Researcher: The target is a DUF3775 domain-containing protein from Hyphomicrobiales, possibly just one domain of it: MAVLPIDSEELSAILLRLRAIMAREENDVPDPGGNPGDDEVSAALQDLPDDLSREEVVEEIEALNDDQQDALVALCWLGRGDYEAQEWESALAMANERHEGSTAEYLLSHPLVPEQIEEGWEMLRESGELE

The starting binder is a 120-residue nanobody: QVQLQESGGGLVQPGGSLRLSCAASGSTSIIRVMGWYRQDPGKGRELVALIMSNGNIKYAGSVKGRFTISRDNAKNTVYLEMSSLKPEDTAVYYCNAPTLIGDFTPRAFWGQGTQVTVSS

Folding the sequences together gives this model.
């Protein structure tokens, strides 16, 4: 039985901010011949402040307590397929065991993290493990 | 890689006791957490107990007070002492070793399972 220490509104907000940073960093490839003003970022990015910084997202994640940070890592690992939903407690235990530096920096070092966290969250909901 | 070998399963009457063992071999230096899951036919696996590298223990609520997990790090072996067994404890019990492989990639190793049957 899985109990998430982050409510769904807070988790959704974190995911939105992570997506914004990952999408912005993927889209910084130069295009010297085009007219960049005609290309719009995704609708999700248009709902965020233009000056959202990586450092602000790091601070948001670091403001979470240890249980909350470990849950983000474990959700990411579920969504990657490293664990099945019924193995949630093992994923949490390994997230806790592997504390080597900043959880925020770990999550921001992998561009697919927001989608992996969302997939892990869905796996818990669909499996009946989530209360 | 890591290989897990379980032993100690069997048939027991309600109120009885069993001791499960799981010996790890191979690349055992990567093992930090060991534990036990169990599975009823037609259901997913459920946690029974985990023991962490620092000795901290997590039990499922349904077994707390009746089961005791321990490990012998020198032998790379985890044990599950089961007492006051009930028919609902009937399951295949799997040894589990969640690990990290090389580049911080999580990976779980599993034994082949040992049957525990509690019936009168």
């Amino acid at each position: 039985m899985a109990v998430l220490p982050i409510d769904s509104e807070e988790l959704s907000a974190i995911l939105l901010r992570l997506r914004a940073i990952m999408a912005r960093e993927e889209n910084d490839v130069p295009d010297p011949g085009g007219n960049p003003g005609d290309d719009e970022v995704s609708a999700a990015l248009q709902d965020l402040p233009d000056d959202l910084s990586r450092e602000e997202v790091v601070e948001e994640i670091e403001a979470l307590n240890d249980d909350q940070q470990d849950a983000l890592v474990a959700l990411c690992w579920l969504g990657r397929g490293d664990y099945e939903a019924q193995e949630w407690e093992s994923a949490l235990a390994m997230a806790n065991e592997r504390h080597e530096g900043s959880t925020a920096e770990y999550l921001l070092s992998h561009p697919l993290v927001p989608e992996q966290i969302e997939e892990g969250w869905e796996m818990l909901r669909e499996s009946g493990e989530l209360e | 890689q890591v290989q897990l070998q379980e032993s100690g399963g069997g048939l027991v009457q309600p109120g009885g006791s069993l001791r499960l063992s799981c010996a790890a071999s191979g690349s055992t230096s990567i093992i930090r957490v060991m534990g036990w899951y169990r599975q009823d036919p037609g259901k997913g696996r459920e946690l029974v107990a985990l023991i962490m590298s620092n000795g901290n223990i997590k039990y499922a609520g349904s077994v707390k007070g009746r089961f005791t997990i321990s490990r012998d790090n020198a032998k790379n072996t985890v044990y599950l002492e089961m007492s006051s067994l009930k028919p609902e404890d009937t399951a295949v019990y799997y040894c589990n070793a969640p690990t990290l492989i090389g580049d911080f990639t999580p990976r779980a190793f599993w034994g082949q399972g040992t049957q525990v049957t509690v019936s009168s």

Numbering runs sequentially along each chain. How does the binder sit?

Modeller: It lies against a largely helical patch. Binder Val33 packs against target Ala93, Met94 and Glu97, while binder Arg32 and Ser53 make polar contacts with that glutamate. In CDR3, Pro98 and Leu100 cover target Met94, and framework Tyr37, Leu47 and Trp110 meet the stretch from target Glu87 to Ser90. The structures, and whether an edit strengthens, weakens or maintains binding, are computed rather than measured.

Researcher: What does Val33Phe, at that CDR1 valine, do to affinity?

Modeller: It sharply lowers predicted affinity, and no reliable pose emerges. The ring is probably too bulky for a spot so close to the helix. The starting design remains the running best.

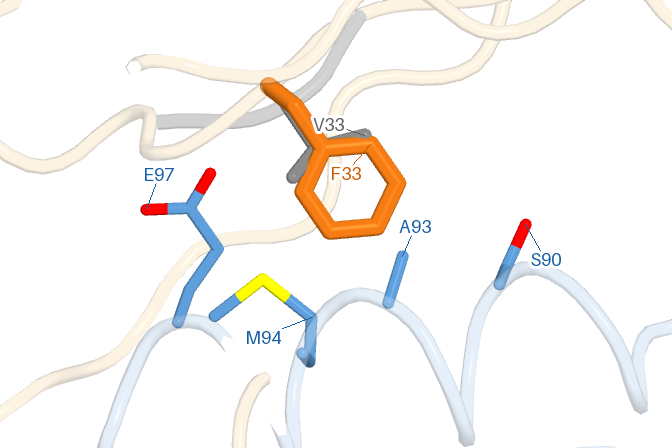
Val33Phe laid onto the earlier pose near target Ala93, Met94 and Glu97, with the old side chain gray, the new one orange and target residues blue. In every panel, a dashed line is a polar contact in that particular model; some don't hold up in repeat predictions, and the text doesn't count them.

Researcher: In CDR2, Met52 rests on target Ala93. What's the binding outcome of Met52Gln?

Modeller: A predicted improvement, making this the running best. Glutamine keeps the Ala93 contact, packs against target Glu97 and hydrogen-bonds to target Asn96 and Glu97. An amide of similar reach to methionine seems better matched to these polar neighbors.

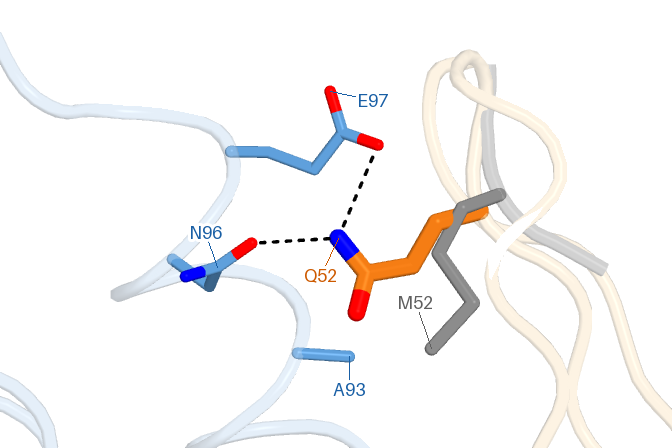
Met52Gln beside target Ala93, Asn96 and Glu97.

Researcher: Lys58 in CDR2 now only grazes target Glu89. Does Lys58Tyr make a better binder?

Modeller: No, a worse one in the prediction. Tyrosine packs against Glu89, but binder Asn96 and Pro98 lose target Ser90, and binder Trp110 loses target Glu87. Accommodating the ring may shift the binder, so lysine stays.

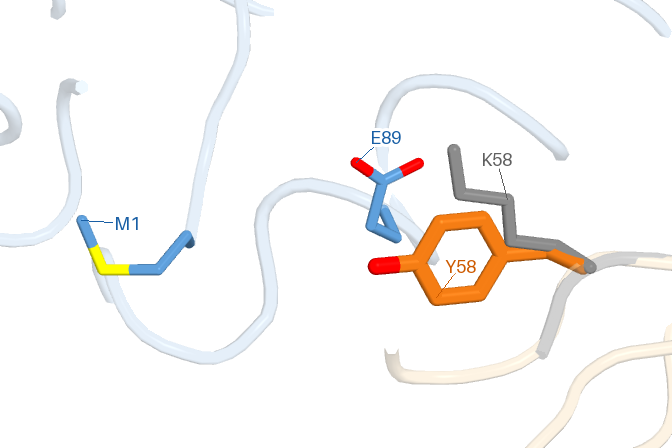
Lys58Tyr with target Met1 and Glu89.

Researcher: Binder Gln52 bonds to target Asn96 and Glu97, while CDR3's Thr99 brushes target Tyr83 and Met94. Say whether Gln52Lys/Thr99Ile hurts or helps.

Modeller: It hurts predicted binding badly, leaving no dependable pose, and is dropped. Losing the amide's hydrogen bonds is a plausible cause, though this candidate cannot separate the edits.

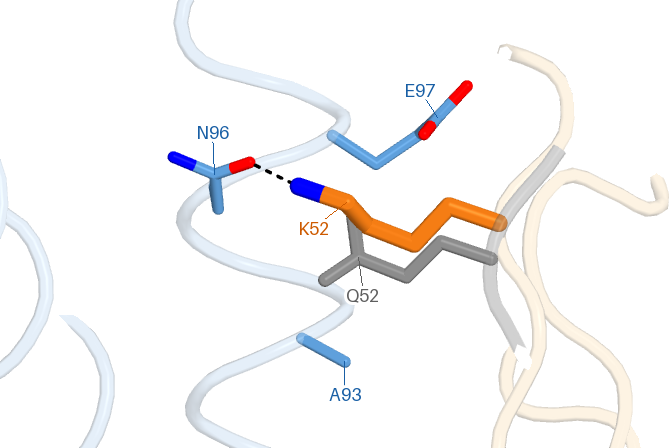
Gln52Lys near target Ala93, Asn96 and Glu97.

Researcher: CDR2's Ser53 hydrogen-bonds to target Glu97 through both backbone and side chain. What does Ser53His do to affinity?

Modeller: It leaves predicted affinity about the same, so serine stays. The backbone bond survives and the side-chain bond goes. Binder Arg32 gains a salt bridge to Glu97, and binder Asn54 bonds to target Asn96 and Glu97, which may compensate.

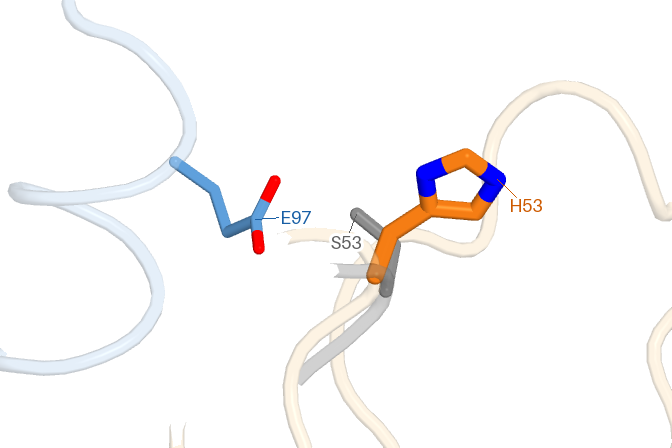
Ser53His beside target Glu97.

Researcher: Binder Leu100 lies against target Trp77, Met94 and Arg98. True or false: compared with the running best, Leu100Met changes binding very little.

Modeller: True, as computed, and leucine is retained. Methionine keeps Trp77 and Met94 but loses Arg98, while binder Tyr37 gains a bond to the backbone of target Ser90. One flexible hydrophobic side chain apparently stands in for another.

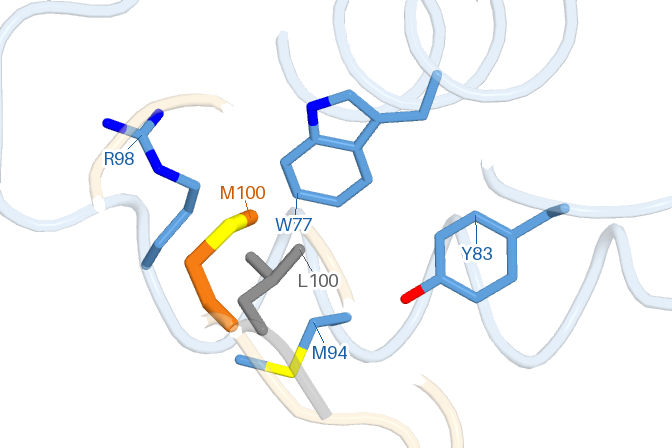
Leu100Met among target Trp77, Tyr83, Met94 and Arg98.

Researcher: Binder Pro98 contacts target Tyr83, Ser90 and Met94. How does Pro98Ile affect affinity?

Modeller: It lowers modelled affinity and is not kept. Isoleucine touches the same residues, but binder Val33 loses target Glu97 and binder Leu100 loses target Trp77. The branched side chain may nudge its neighbors out of place.

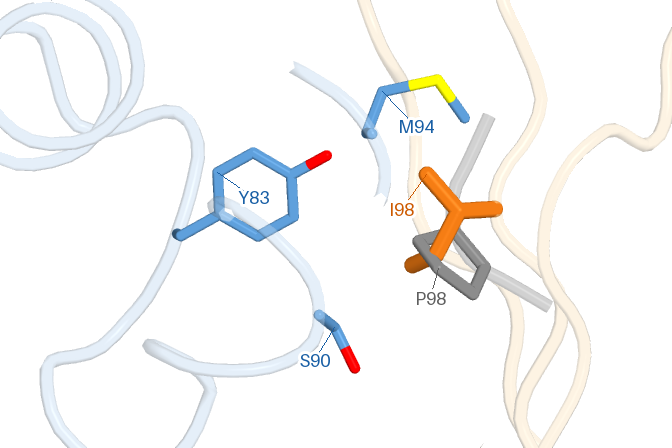
Pro98Ile with target Tyr83, Ser90 and Met94.

Researcher: Back at binder Ser53, with its bonds to target Glu97, what's the outcome of Ser53Leu?

Modeller: No meaningful shift is predicted, and the running best stands. As with histidine, the backbone bond persists and binder Arg32 and Asn54 pick up polar contacts. The serine hydroxyl therefore looks dispensable.

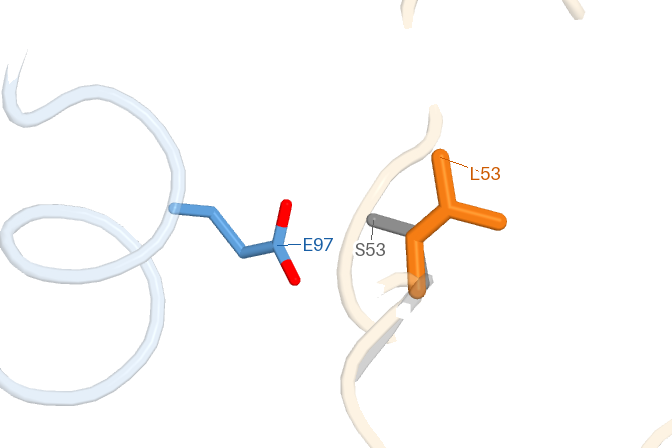
Ser53Leu next to target Glu97.

Researcher: Does Pro98Asn, replacing the proline against target Tyr83, Ser90 and Met94, make a better binder?

Modeller: Yes, a far better one by prediction, and it becomes the running best. Asparagine still packs against Met94 and now hydrogen-bonds to Tyr83. Given the isoleucine result, this site seems to reward a compact polar partner for the tyrosine over added hydrophobic bulk.

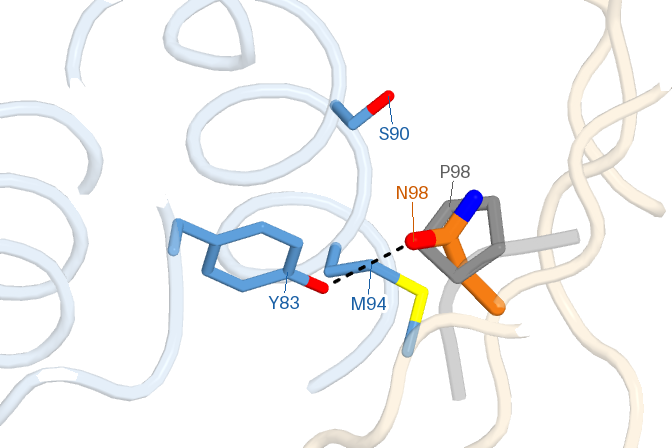
Pro98Asn with target Tyr83, Ser90 and Met94.

Researcher: Binder Thr99 skims target Met94, and binder Leu100 contacts target Trp77, Met94 and Arg98. Does Thr99Arg/Leu100Ile hurt or help?

Modeller: Neither, in the prediction, so the pair is not carried forward. Arginine hardly reaches Met94, and isoleucine packs against Met94 alone. Binder Gln52 also loses its bond to target Glu97. The contacts don't explain why these losses cost so little.

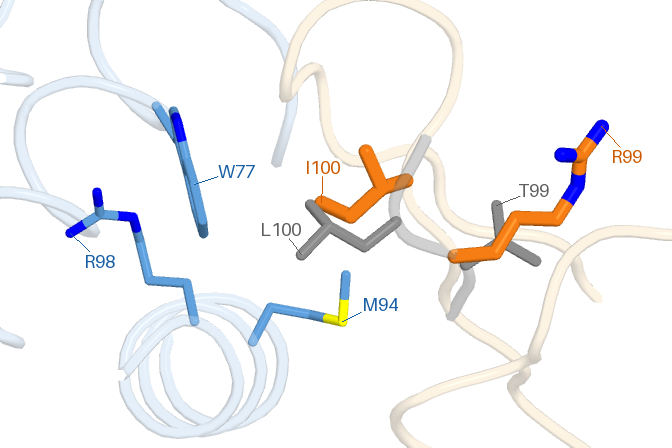
Thr99Arg/Leu100Ile near target Trp77, Met94 and Arg98.

Researcher: Binder Val33 still sits on target Ala93, Met94 and Glu97. What does Val33Ser do to affinity?

Modeller: It greatly reduces expected affinity, with no trustworthy pose, so valine stays. Serine probably offers too little nonpolar surface. Together with the phenylalanine result, that suggests both size and hydrophobicity matter here.

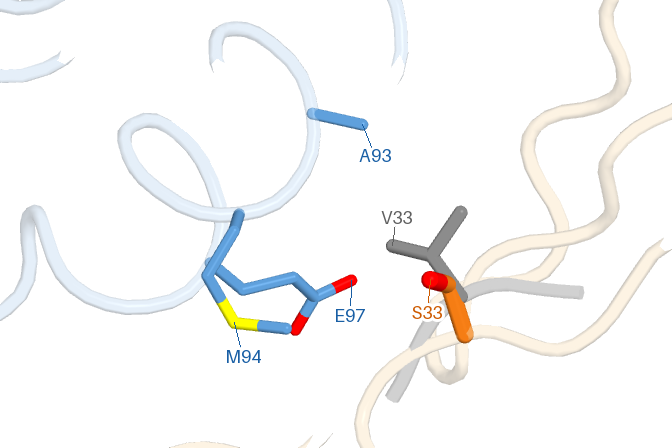
Val33Ser beside target Ala93, Met94 and Glu97.

Researcher: CDR2's Leu50 packs against target Glu89 and Ser90. True or false: Leu50Ser changes binding very little.

Modeller: False; predicted binding deteriorates severely, and the binder cannot be placed with confidence. Leucine stays. It likely fills space against the carbon portions of those polar residues, where serine would leave a gap.

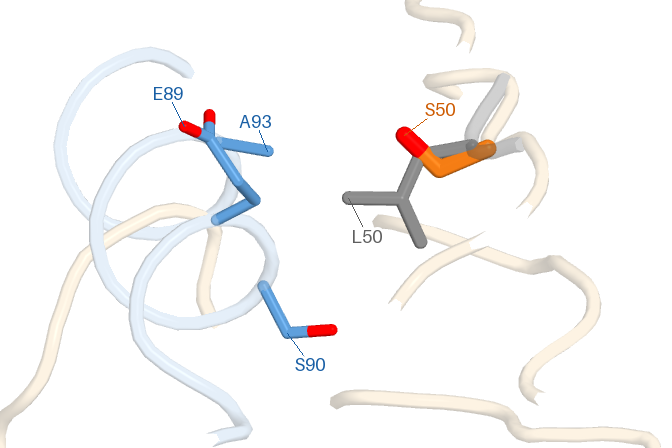
Leu50Ser laid onto the earlier pose near target Glu89, Ser90 and Ala93.

Researcher: Binder Thr99 still just brushes target Met94, with binder Leu100 on target Trp77, Met94 and Arg98. What does Thr99Ile/Leu100Tyr do to affinity?

Modeller: It raises predicted affinity, and both edits join the running best. Tyrosine keeps leucine's partners, adds target Glu97 and hydrogen-bonds to the backbones of target Met94 and Arg98. Isoleucine remains peripheral. A ring that packs while its hydroxyl bonds could explain the gain, but neither edit is tested alone.

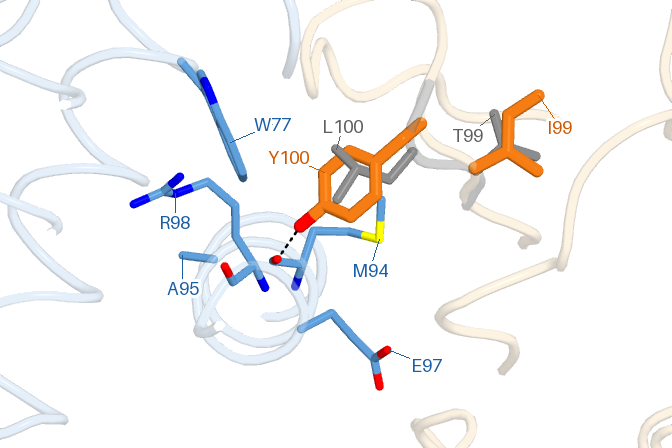
Thr99Ile/Leu100Tyr among target Trp77, Met94, Glu97 and Arg98.

Researcher: Further along CDR3, Pro106 nestles against target Trp77, Asp82 and Tyr83. What's the binding outcome of Pro106Arg?

Modeller: A large predicted reduction, so proline stays. Arginine forms a salt bridge with target Glu87 and bonds to the Asp82 backbone, but leaves Trp77. Binder Asn98 loses its bond to Tyr83, and binder Tyr37 and Asn96 lose bonds to target Ser90. The new charge pair seems to come at the expense of the surrounding fit.

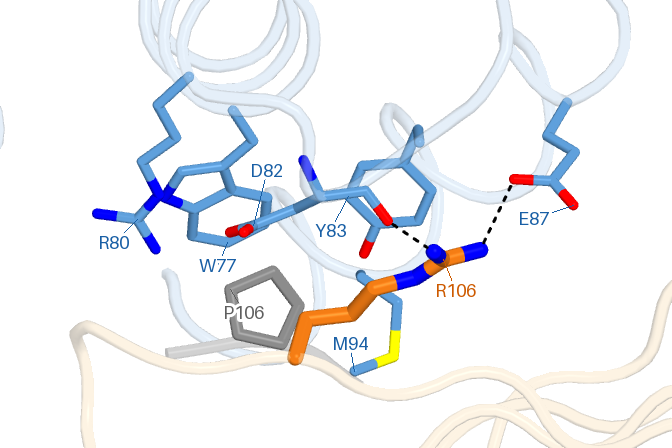
Pro106Arg with target Trp77, Asp82, Tyr83 and Glu87.

Researcher: Binder Asn98 bonds to target Tyr83 and touches target Met94. Does the reversion Asn98Pro make a better binder?

Modeller: No, a far worse one as modelled, so asparagine is kept. Proline touches both residues but makes no hydrogen bond to Tyr83. That supports the idea that this bond matters, even with the neighboring loop residues changed.

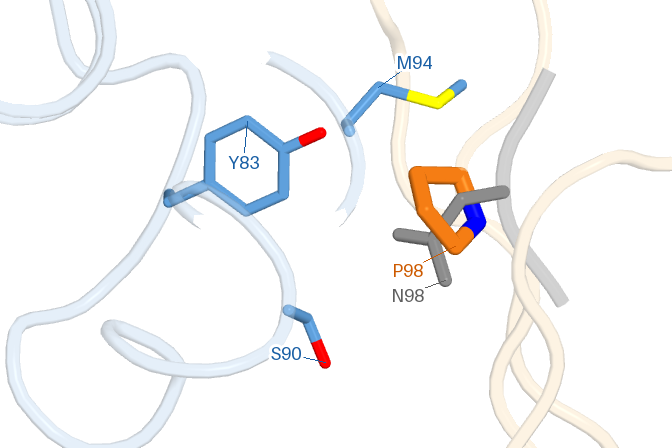
Asn98Pro beside target Tyr83, Ser90 and Met94.

Researcher: CDR1's Arg32 rests on target Met94 and salt-bridges target Glu97. Binder Gln52 contacts target Ala93 and bonds to target Asn96 and Glu97. Say whether Arg32Lys/Gln52Arg hurts or helps.

Modeller: It hurts computed binding, and neither edit is kept. Lysine preserves the packing without the salt bridge, while the new arginine keeps Ala93 and Asn96 but loses Glu97. Either edit could be responsible. Engaging this glutamate appears to depend on geometry as well as charge.

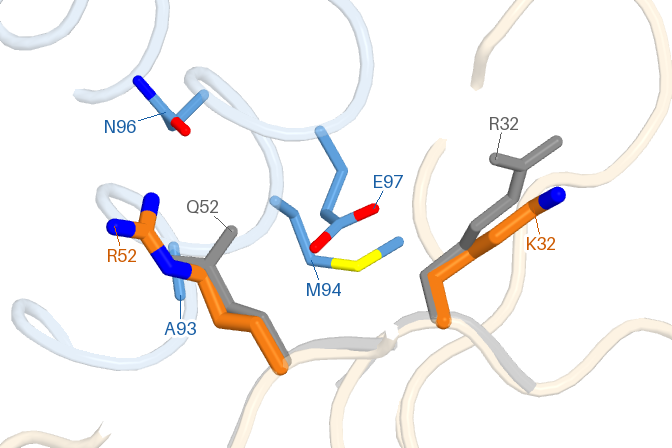
Arg32Lys/Gln52Arg near target Ala93, Met94, Asn96 and Glu97.

Researcher: With binder Pro106 against target Trp77, Asp82 and Tyr83, what does Pro106Ser do to affinity?

Modeller: It reduces predicted affinity, leaving the running best unchanged. Serine keeps Trp77 and Tyr83, even hydrogen-bonding to the latter, but loses Asp82. Since arginine also fares worse, proline's shape and rigidity may help seat the loop.

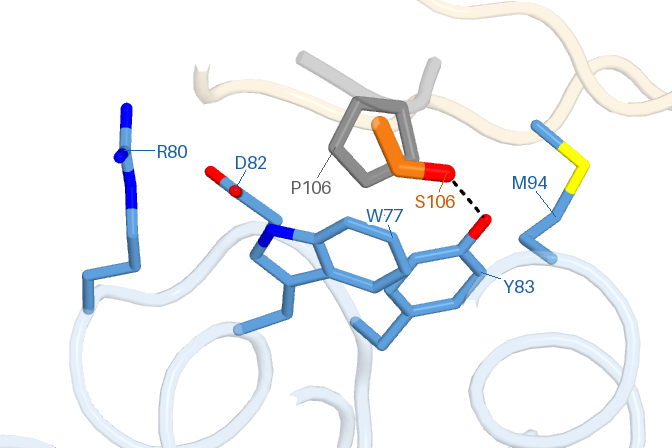
Pro106Ser among target Trp77, Asp82 and Tyr83.

Researcher: Which design is best overall?

Modeller: The one carrying Met52Gln/Pro98Asn/Thr99Ile/Leu100Tyr. It is predicted to bind far better than the start, with a confidently modelled interface.

Its sequence is: QVQLQESGGGLVQPGGSLRLSCAASGSTSIIRVMGWYRQDPGKGRELVALIQSNGNIKYAGSVKGRFTISRDNAKNTVYLEMSSLKPEDTAVYYCNANIYIGDFTPRAFWGQGTQVTVSS

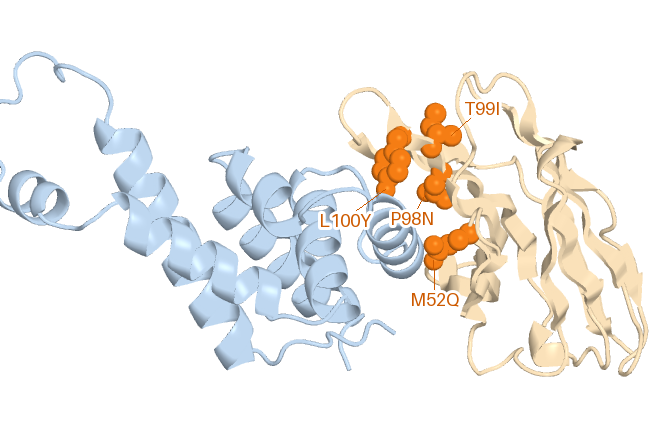
The whole final complex, with the target pale blue, the binder pale orange and side chains that differ from the start as orange spheres.

Researcher: What does this target want from a binder?

Modeller: The predictions favor close nonpolar packing along the target helix from Glu89 to Arg98, with well-placed hydrogen bonds around it. On the binder, that means a small hydrophobic valine at 33, leucine at 50, glutamine at 52 for target Asn96 and Glu97, and asparagine at 98 for target Tyr83. They also favor binder Tyr100, paired with Ile99, over target Trp77 and Met94, and binder Pro106 against target Asp82 and Tyr83. Binder Arg32 pairs with target Glu97, and framework Tyr37, Leu47 and Trp110 add support, though their individual contributions are untested. Binder position 53 is tolerant, probably because its backbone bond survives substitution.

The predictions argue against a bulky ring at binder position 33 or 58, serine at 33 or 50, and replacing Pro106. Positive residues at 52 are suspect too, although they appear only in paired edits. An added salt bridge or hydrogen bond is not expected to pay off if it disturbs the fit already there.